Scientist: A proline set within a helix marks this site on the HIRAN domain-containing protein from Owenia fusiformis. The target sequence is: MKVVVLYPVDVVGMWHQAKVADLGITKSYSLKREPSNSNDRNAFAVMDGEKRMGYLKWEDAELISPIVDENRETIRKLWFKASEVSRPSKRGPMQKGQIAFYIEESDETRMKTLFPSRFMLSVKKTN

The binder is a nanobody that starts as: DVQLQASGGGSVQAGGSLRLSCVASQNLENNTAAGWYRQVPGSQRERVALIFNIFSRYAGSVEGRFTISRDNAKNSIYLQMNNLKPEDSAVYYCRAIGRDSYWGQGTQVTVSS

Co-folded model of the target and the binder:
Amino acid sequence: MKVVVLYPVDVVGMWHQAKVADLGITKSYSLKREPSNSNDRNAFAVMDGEKRMGYLKWEDAELISPIVDENRETIRKLWFKASEVSRPSKRGPMQKGQIAFYIEESDETRMKTLFPSRFMLSVKKTN
Amino acid sequence: DVQLQASGGGSVQAGGSLRLSCVASQNLENNTAAGWYRQVPGSQRERVALIFNIFSRYAGSVEGRFTISRDNAKNSIYLQMNNLKPEDSAVYYCRAIGRDSYWGQGTQVTVSS
């Protein structure tokens, strides 16, 4: 197994969803694809267990969701990890970090070609 | 730096069609995201359509009526706008989205009832 990392991405809505300004910077949060979300069919919810903590910013989600949707058998266990504390924005607190997921090693070359150049992509070994 | 030149705007009656063109000064690779945005005076600039690799995405209000396409040999992206409505009237901007973001100048689209 390999881990693919995409950086940078932003999350928003932490105050609206969970009444926090920040996600923890030492914690990983699962991402839940929400294709039935009436406000944004591209939505990725940032989850702490069953609790919604926020969402990927819509600009990032619209680039990532079509790739995830078309590669559901390859892309496994999406998560977000914050790289810094939140900053103010016109849309409330916004927090930069990375998203990551598992792939089989045989899929690495193909995965590297799918994501837009907007994101820095790296691939890491699992222990 | 990438320079973008948008063209093809104009006036048309409701139900009509227009085709916008945007020419980049440099080669845009398939994995460079590109798109069209529009702005009505007094409002924020809104995404209309986006293309990268084999994927395209549309704002809900234009889906089924507008088509984004790319011709990498001509360093161009296009927006075919069919069944135009008065609410589509705006200044349209093209954008290339790499690590840096580049904008074209606007082209006015006016749809009369």

How do the two meet?

Colleague: All the structures and outcomes here come from a computational model assessing predicted interfaces, with nothing measured. That proline is target Pro66, and the binder's Phe52, Phe55 and Arg57 gather around it from CDR2, numbering sequentially along each chain. Framework Arg47 forms a salt bridge with target Glu62, while CDR1 and CDR3 reach the target loop around Ser117 and Arg118.

Scientist: Call the best design so far the parent sequence. What does L50M in its CDR2 do?

Colleague: That design is inferior by the score. Binder Leu50 rests against target Glu62, but with methionine the complex cannot be placed reliably, so the contacts offer no explanation.

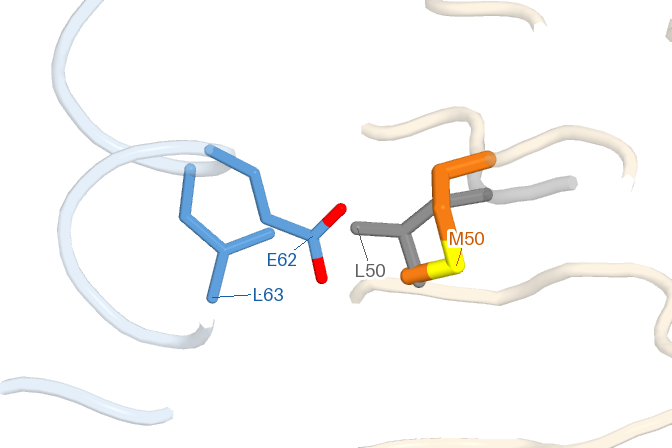
L50M is shown near target Glu62 and Leu63, with the old side chain gray, the new one orange and target residues blue. Here and below, any dashes link polar atoms that lie close in one sampled model; a bond that most other predictions lack is treated as absent in the text.

Scientist: What about N31D+F55K+R57H, across CDR1 and CDR2?

Colleague: By the score, it is inferior to the parent sequence. There, Asn31 shares a backbone hydrogen bond with target Ser117, Phe55 covers target Pro66, Ile67 and Glu70, and Arg57 leans on Pro66. Lysine may suit that partly nonpolar patch poorly, but the new pose is uncertain and no single mutation can be blamed.

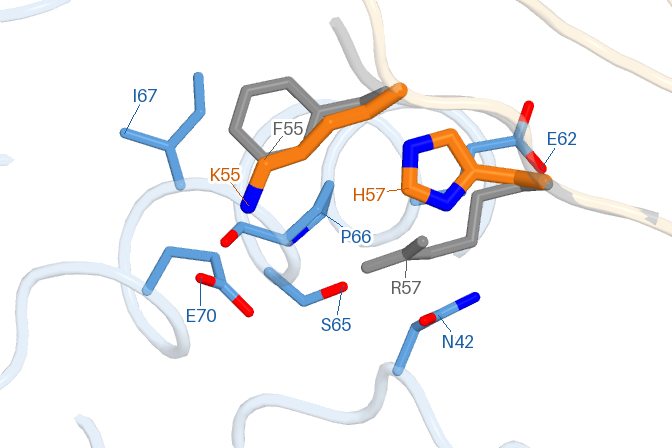
R57H and F55K are laid onto the earlier pose, near target Pro66, Ile67 and Glu70.

Scientist: And L50H+Y58W+G98Y, in CDR2 and CDR3?

Colleague: It is far inferior by the score. All three residues grow, replacing the leucine against target Glu62, a tyrosine that grazes target Arg41 and a glycine that skims target Ser117 and Arg118. Crowding is conceivable, though there is no dependable pose to show it.

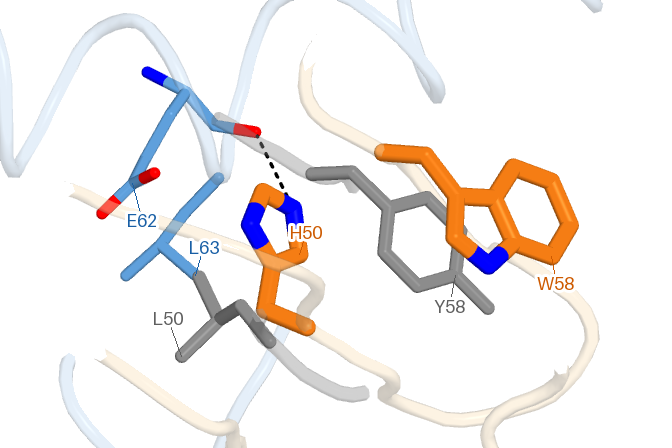
L50H and Y58W are shown with target Glu62 and Leu63.

Scientist: How does N53T in CDR2 fare?

Colleague: This design is superior by the score and becomes the parent sequence. Asn53 hydrogen-bonds to the backbone of target Thr113, whereas Thr53 bonds to the backbone of target Leu114 and nestles against that residue. Binder Ile54 now reaches Leu114 too. Threonine's hydroxyl and methyl groups probably suit a spot where polar backbone adjoins a greasy side chain.

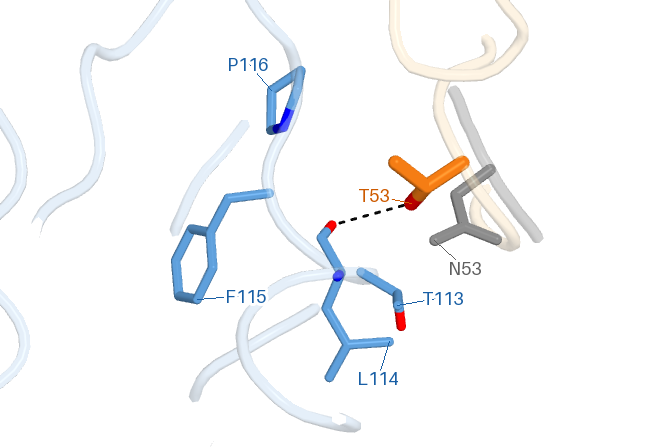
N53T is shown beside target Thr113, Leu114, Phe115 and Pro116.

Scientist: What happens with T53I at the same position?

Colleague: The result is far inferior by the score. Isoleucine still touches target Leu114 but has no hydroxyl for its backbone. Binder Ile54 loses Leu114, and framework Glu63 loses its salt bridge to target Arg41. A new hydrogen bond from binder Tyr37 to target Glu62 apparently cannot compensate.

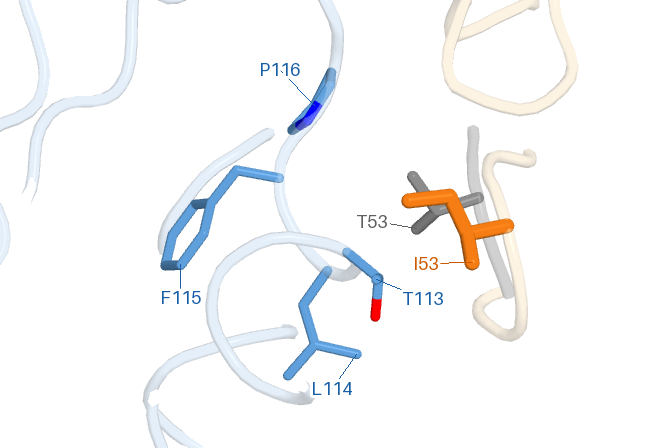
T53I is shown with target residues Thr113 through Pro116.

Scientist: And F55H, further along CDR2?

Colleague: By the score, that is far inferior. Histidine keeps target Pro66 and hydrogen-bonds to target Glu70, but gives up Ile67. Binder Thr53 and Ile54 stop packing against target Leu114, and Arg57 loses a hydrogen bond to target Asn42, although Thr32 gains one to target Ser117. The smaller, more polar ring seems to sacrifice useful nonpolar contact.

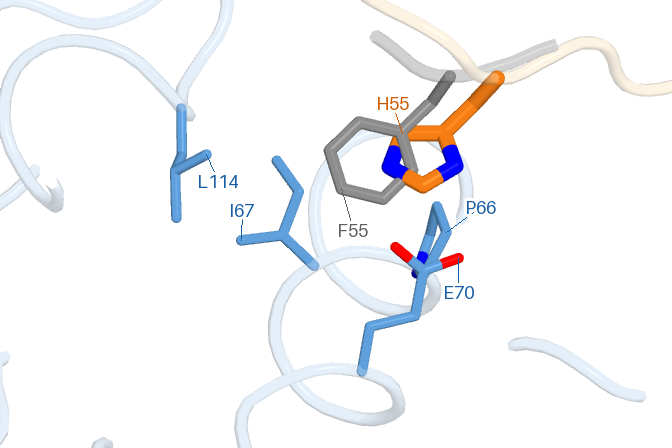
F55H is shown among target Pro66, Ile67, Glu70 and Leu114.

Scientist: What does F52Y do in that loop?

Colleague: It leaves the design inferior by the score. Phe52 lies among target Leu63, Pro66, Ile67 and Pro116. Tyrosine adds a hydrogen bond to the Leu63 backbone but loses Pro66, suggesting that accommodating the hydroxyl disturbs the ring's fit.

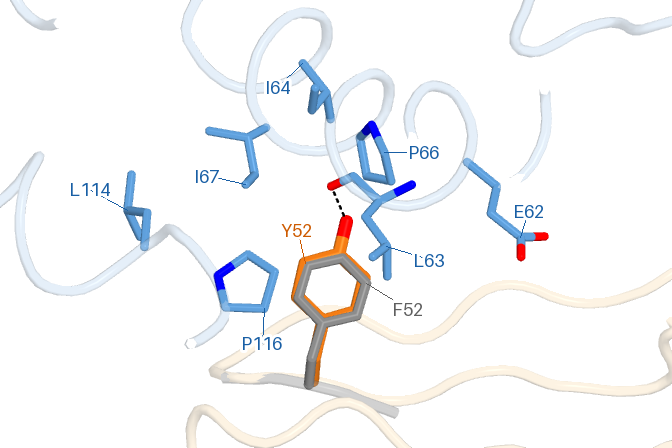
F52Y is shown among target Leu63, Pro66, Ile67 and Pro116.

Scientist: How about I54R, also in CDR2?

Colleague: That one is inferior by the score. It trades isoleucine's contact with target Leu114 for a salt bridge to target Glu70. Charged groups must shed water to pair, so the bridge may be worth less than the packing it replaces.

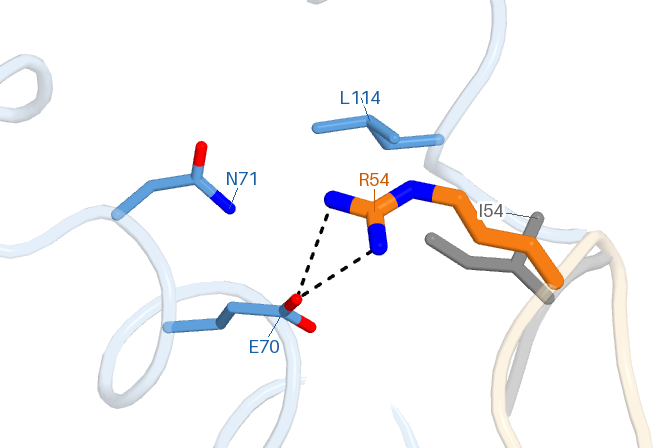
I54R is shown near target Glu70, Asn71 and Leu114.

Scientist: What comes of T32V+F55Y+G98L, one mutation in each CDR?

Colleague: The combination is superior by the score, and all three join Thr53 in the parent sequence. Tyr55 retains phenylalanine's contacts with target Pro66, Ile67 and Glu70, adds Leu114, and hydrogen-bonds to target Asn71. Like the residues they replace, Val32 and Leu98 only brush the target loop, at Ser117 and Arg118 respectively.

Target Arg41 loses its bonds to binder Tyr58 and Glu63, but also a potentially repulsive approach to Arg57. Tyrosine is a plausible contributor, though its effect is not isolated.

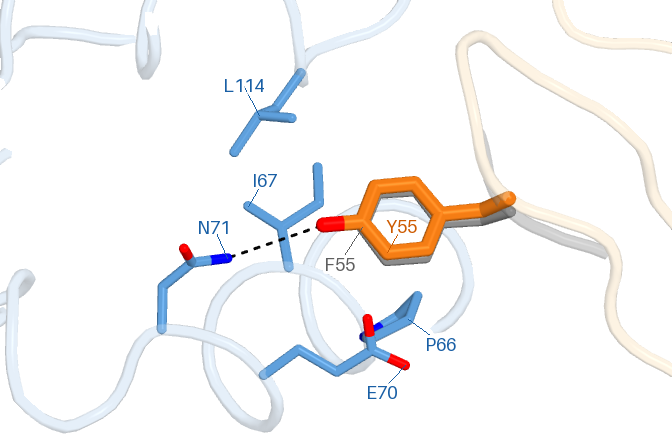
F55Y is shown with target Pro66, Ile67, Glu70, Asn71 and Leu114.

Scientist: In this background, what does the reversion T53N do?

Colleague: It is inferior by the score. Asparagine hydrogen-bonds to the backbones of both target Thr113 and Leu114, yet binder positions 53, 54 and 55 all stop packing against Leu114. The extra bond seems a poor exchange for covering that leucine.

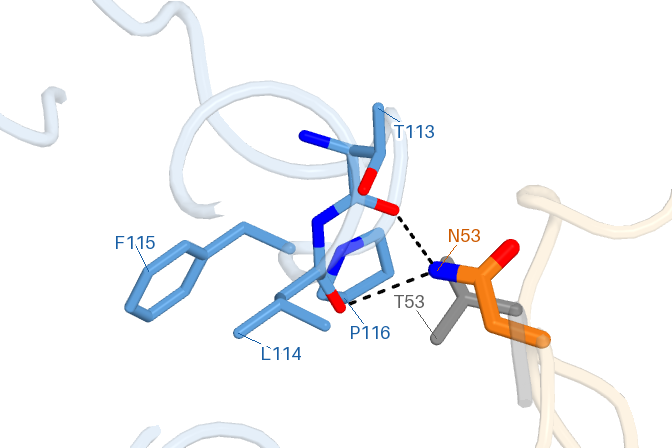
T53N is shown beside target Thr113, Leu114, Phe115 and Pro116.

Scientist: And A33V+R57W+R99H, again spanning the three CDRs?

Colleague: Judged by the score, this design is far inferior. Val33 presses on target Leu63 and Pro116, which alanine hardly reaches. Position 57 switches from target Pro66 to Glu62, and position 99 loses its faint touch on target Arg118. Removing two positive charges may matter at a site with several acidic residues, but the effects cannot be separated.

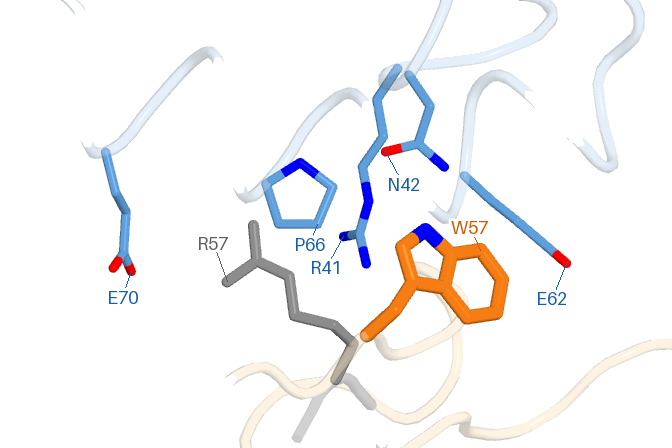
R57W is shown with target Arg41, Asn42, Glu62, Pro66 and Glu70.

Scientist: What about F52R?

Colleague: Arginine there is far inferior by the score. No trustworthy pose emerges, so I can only infer that a charge is unwelcome where phenylalanine meets the target's nonpolar Leu63, Pro66, Ile67 and Pro116.

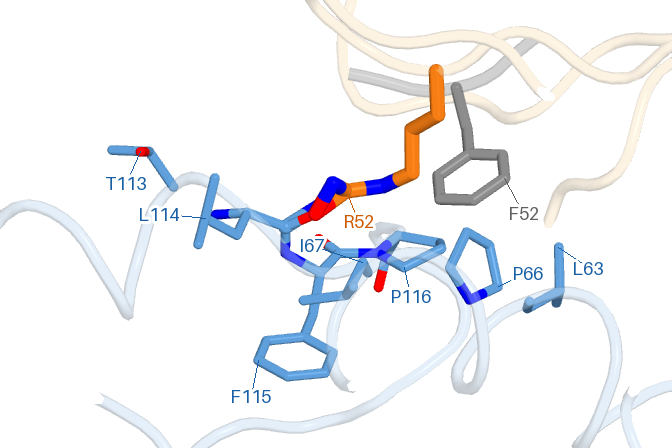
F52R is shown near target Leu63, Pro66, Ile67 and Pro116.

Scientist: How does T53V compare?

Colleague: It is inferior to the parent sequence by the score. Valine has nearly threonine's shape and stays against target Leu114, but cannot make the hydrogen bond to its backbone. That points to the hydroxyl's value, which a new contact between binder Arg99 and target Met120 apparently does not match.

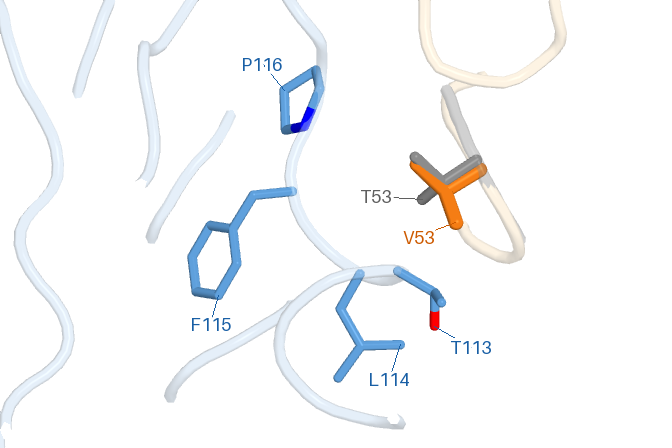
T53V is shown with target residues Thr113 through Pro116.

Scientist: And A33S+L50V+F52W, in CDR1 and CDR2?

Colleague: Together they are far inferior by the score. Ser33, like alanine, scarcely meets target Leu63 and Pro116, and Trp52 keeps phenylalanine's partners. However, the shorter Val50 loses target Glu62, and binder Ile54 loses target Leu114. The larger ring might displace CDR2, but any of the mutations could contribute.

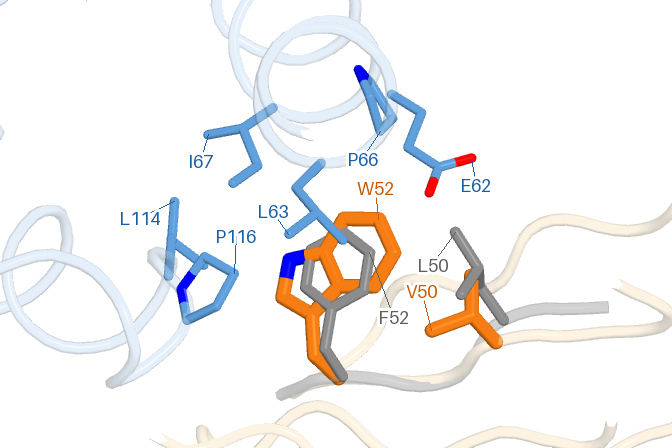
F52W and L50V are shown with target Glu62, Leu63, Pro66, Ile67, Leu114 and Pro116.

Scientist: What does I54T give?

Colleague: A design that is inferior by the score. Unlike isoleucine on target Leu114, Thr54 finds no lasting partner, and binder Tyr55 also loses Leu114. As with arginine here, giving up nonpolar contact is the likely cost.

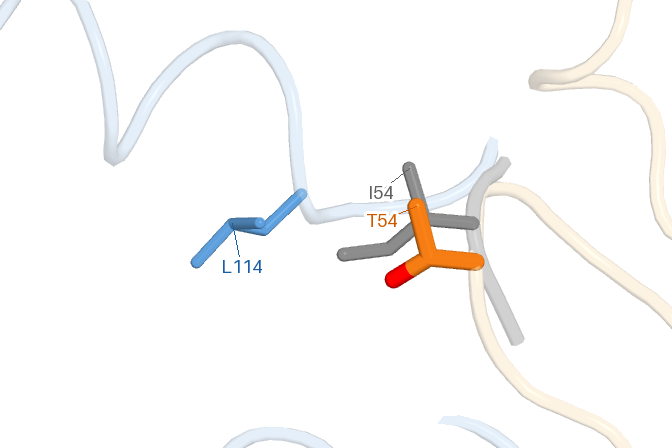
I54T is shown beside target Leu114.

Scientist: And T53K?

Colleague: By the score, it is far inferior. Lysine lies against target Thr113 and Leu114, with the backbone hydrogen bond moving from Leu114 to Thr113. Binder Ile54 and Tyr55 both lose Leu114, and Tyr55 loses its bond to target Asn71. The long side chain appears to fit at its neighbours' expense.

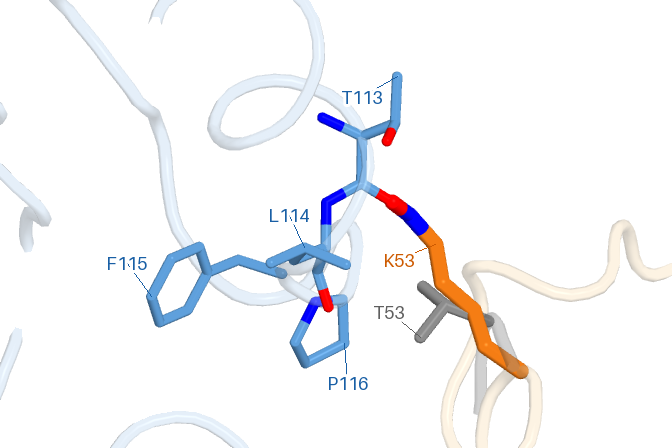
T53K is shown beside target Thr113, Leu114, Phe115 and Pro116.

Scientist: Which design comes out best overall?

Colleague: The one carrying T32V+N53T+F55Y+G98L. It is far superior to the start by the score, with moderate confidence in its predicted interface. Its sequence is: DVQLQASGGGSVQAGGSLRLSCVASQNLENNVAAGWYRQVPGSQRERVALIFTIYSRYAGSVEGRFTISRDNAKNSIYLQMNNLKPEDSAVYYCRAILRDSYWGQGTQVTVSS

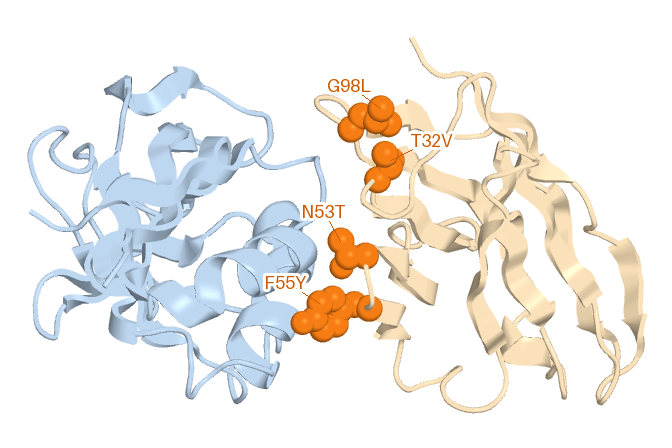
The whole final complex is shown with the target pale blue, the binder pale orange and side chains that differ from the start as orange spheres.

Scientist: So what does this target want from a binder?

Colleague: The predictions favor a CDR2 that covers the nonpolar patch and adds hydrogen bonds without sacrificing packing. That means phenylalanine at 52 against target Leu63, Pro66, Ile67 and Pro116, threonine at 53 to both touch target Leu114 and bond to its backbone, and a hydrophobic residue such as isoleucine at 54. Position 55 suits a large aromatic ring, with tyrosine also reaching target Asn71.

Around this core, binder Tyr37, Arg47, Leu50 and Arg95 engage target Glu62, the arginines through salt bridges. Binder Asn31, Arg57 and Ile97 meet target Ser117, Pro66 and Arg118 respectively, though most of these supporting positions are not varied alone. The predictions disfavor positive charge at 52 through 54, losing the hydroxyl at 53, and polar contacts gained at the expense of covering target Pro66, Ile67 or Leu114.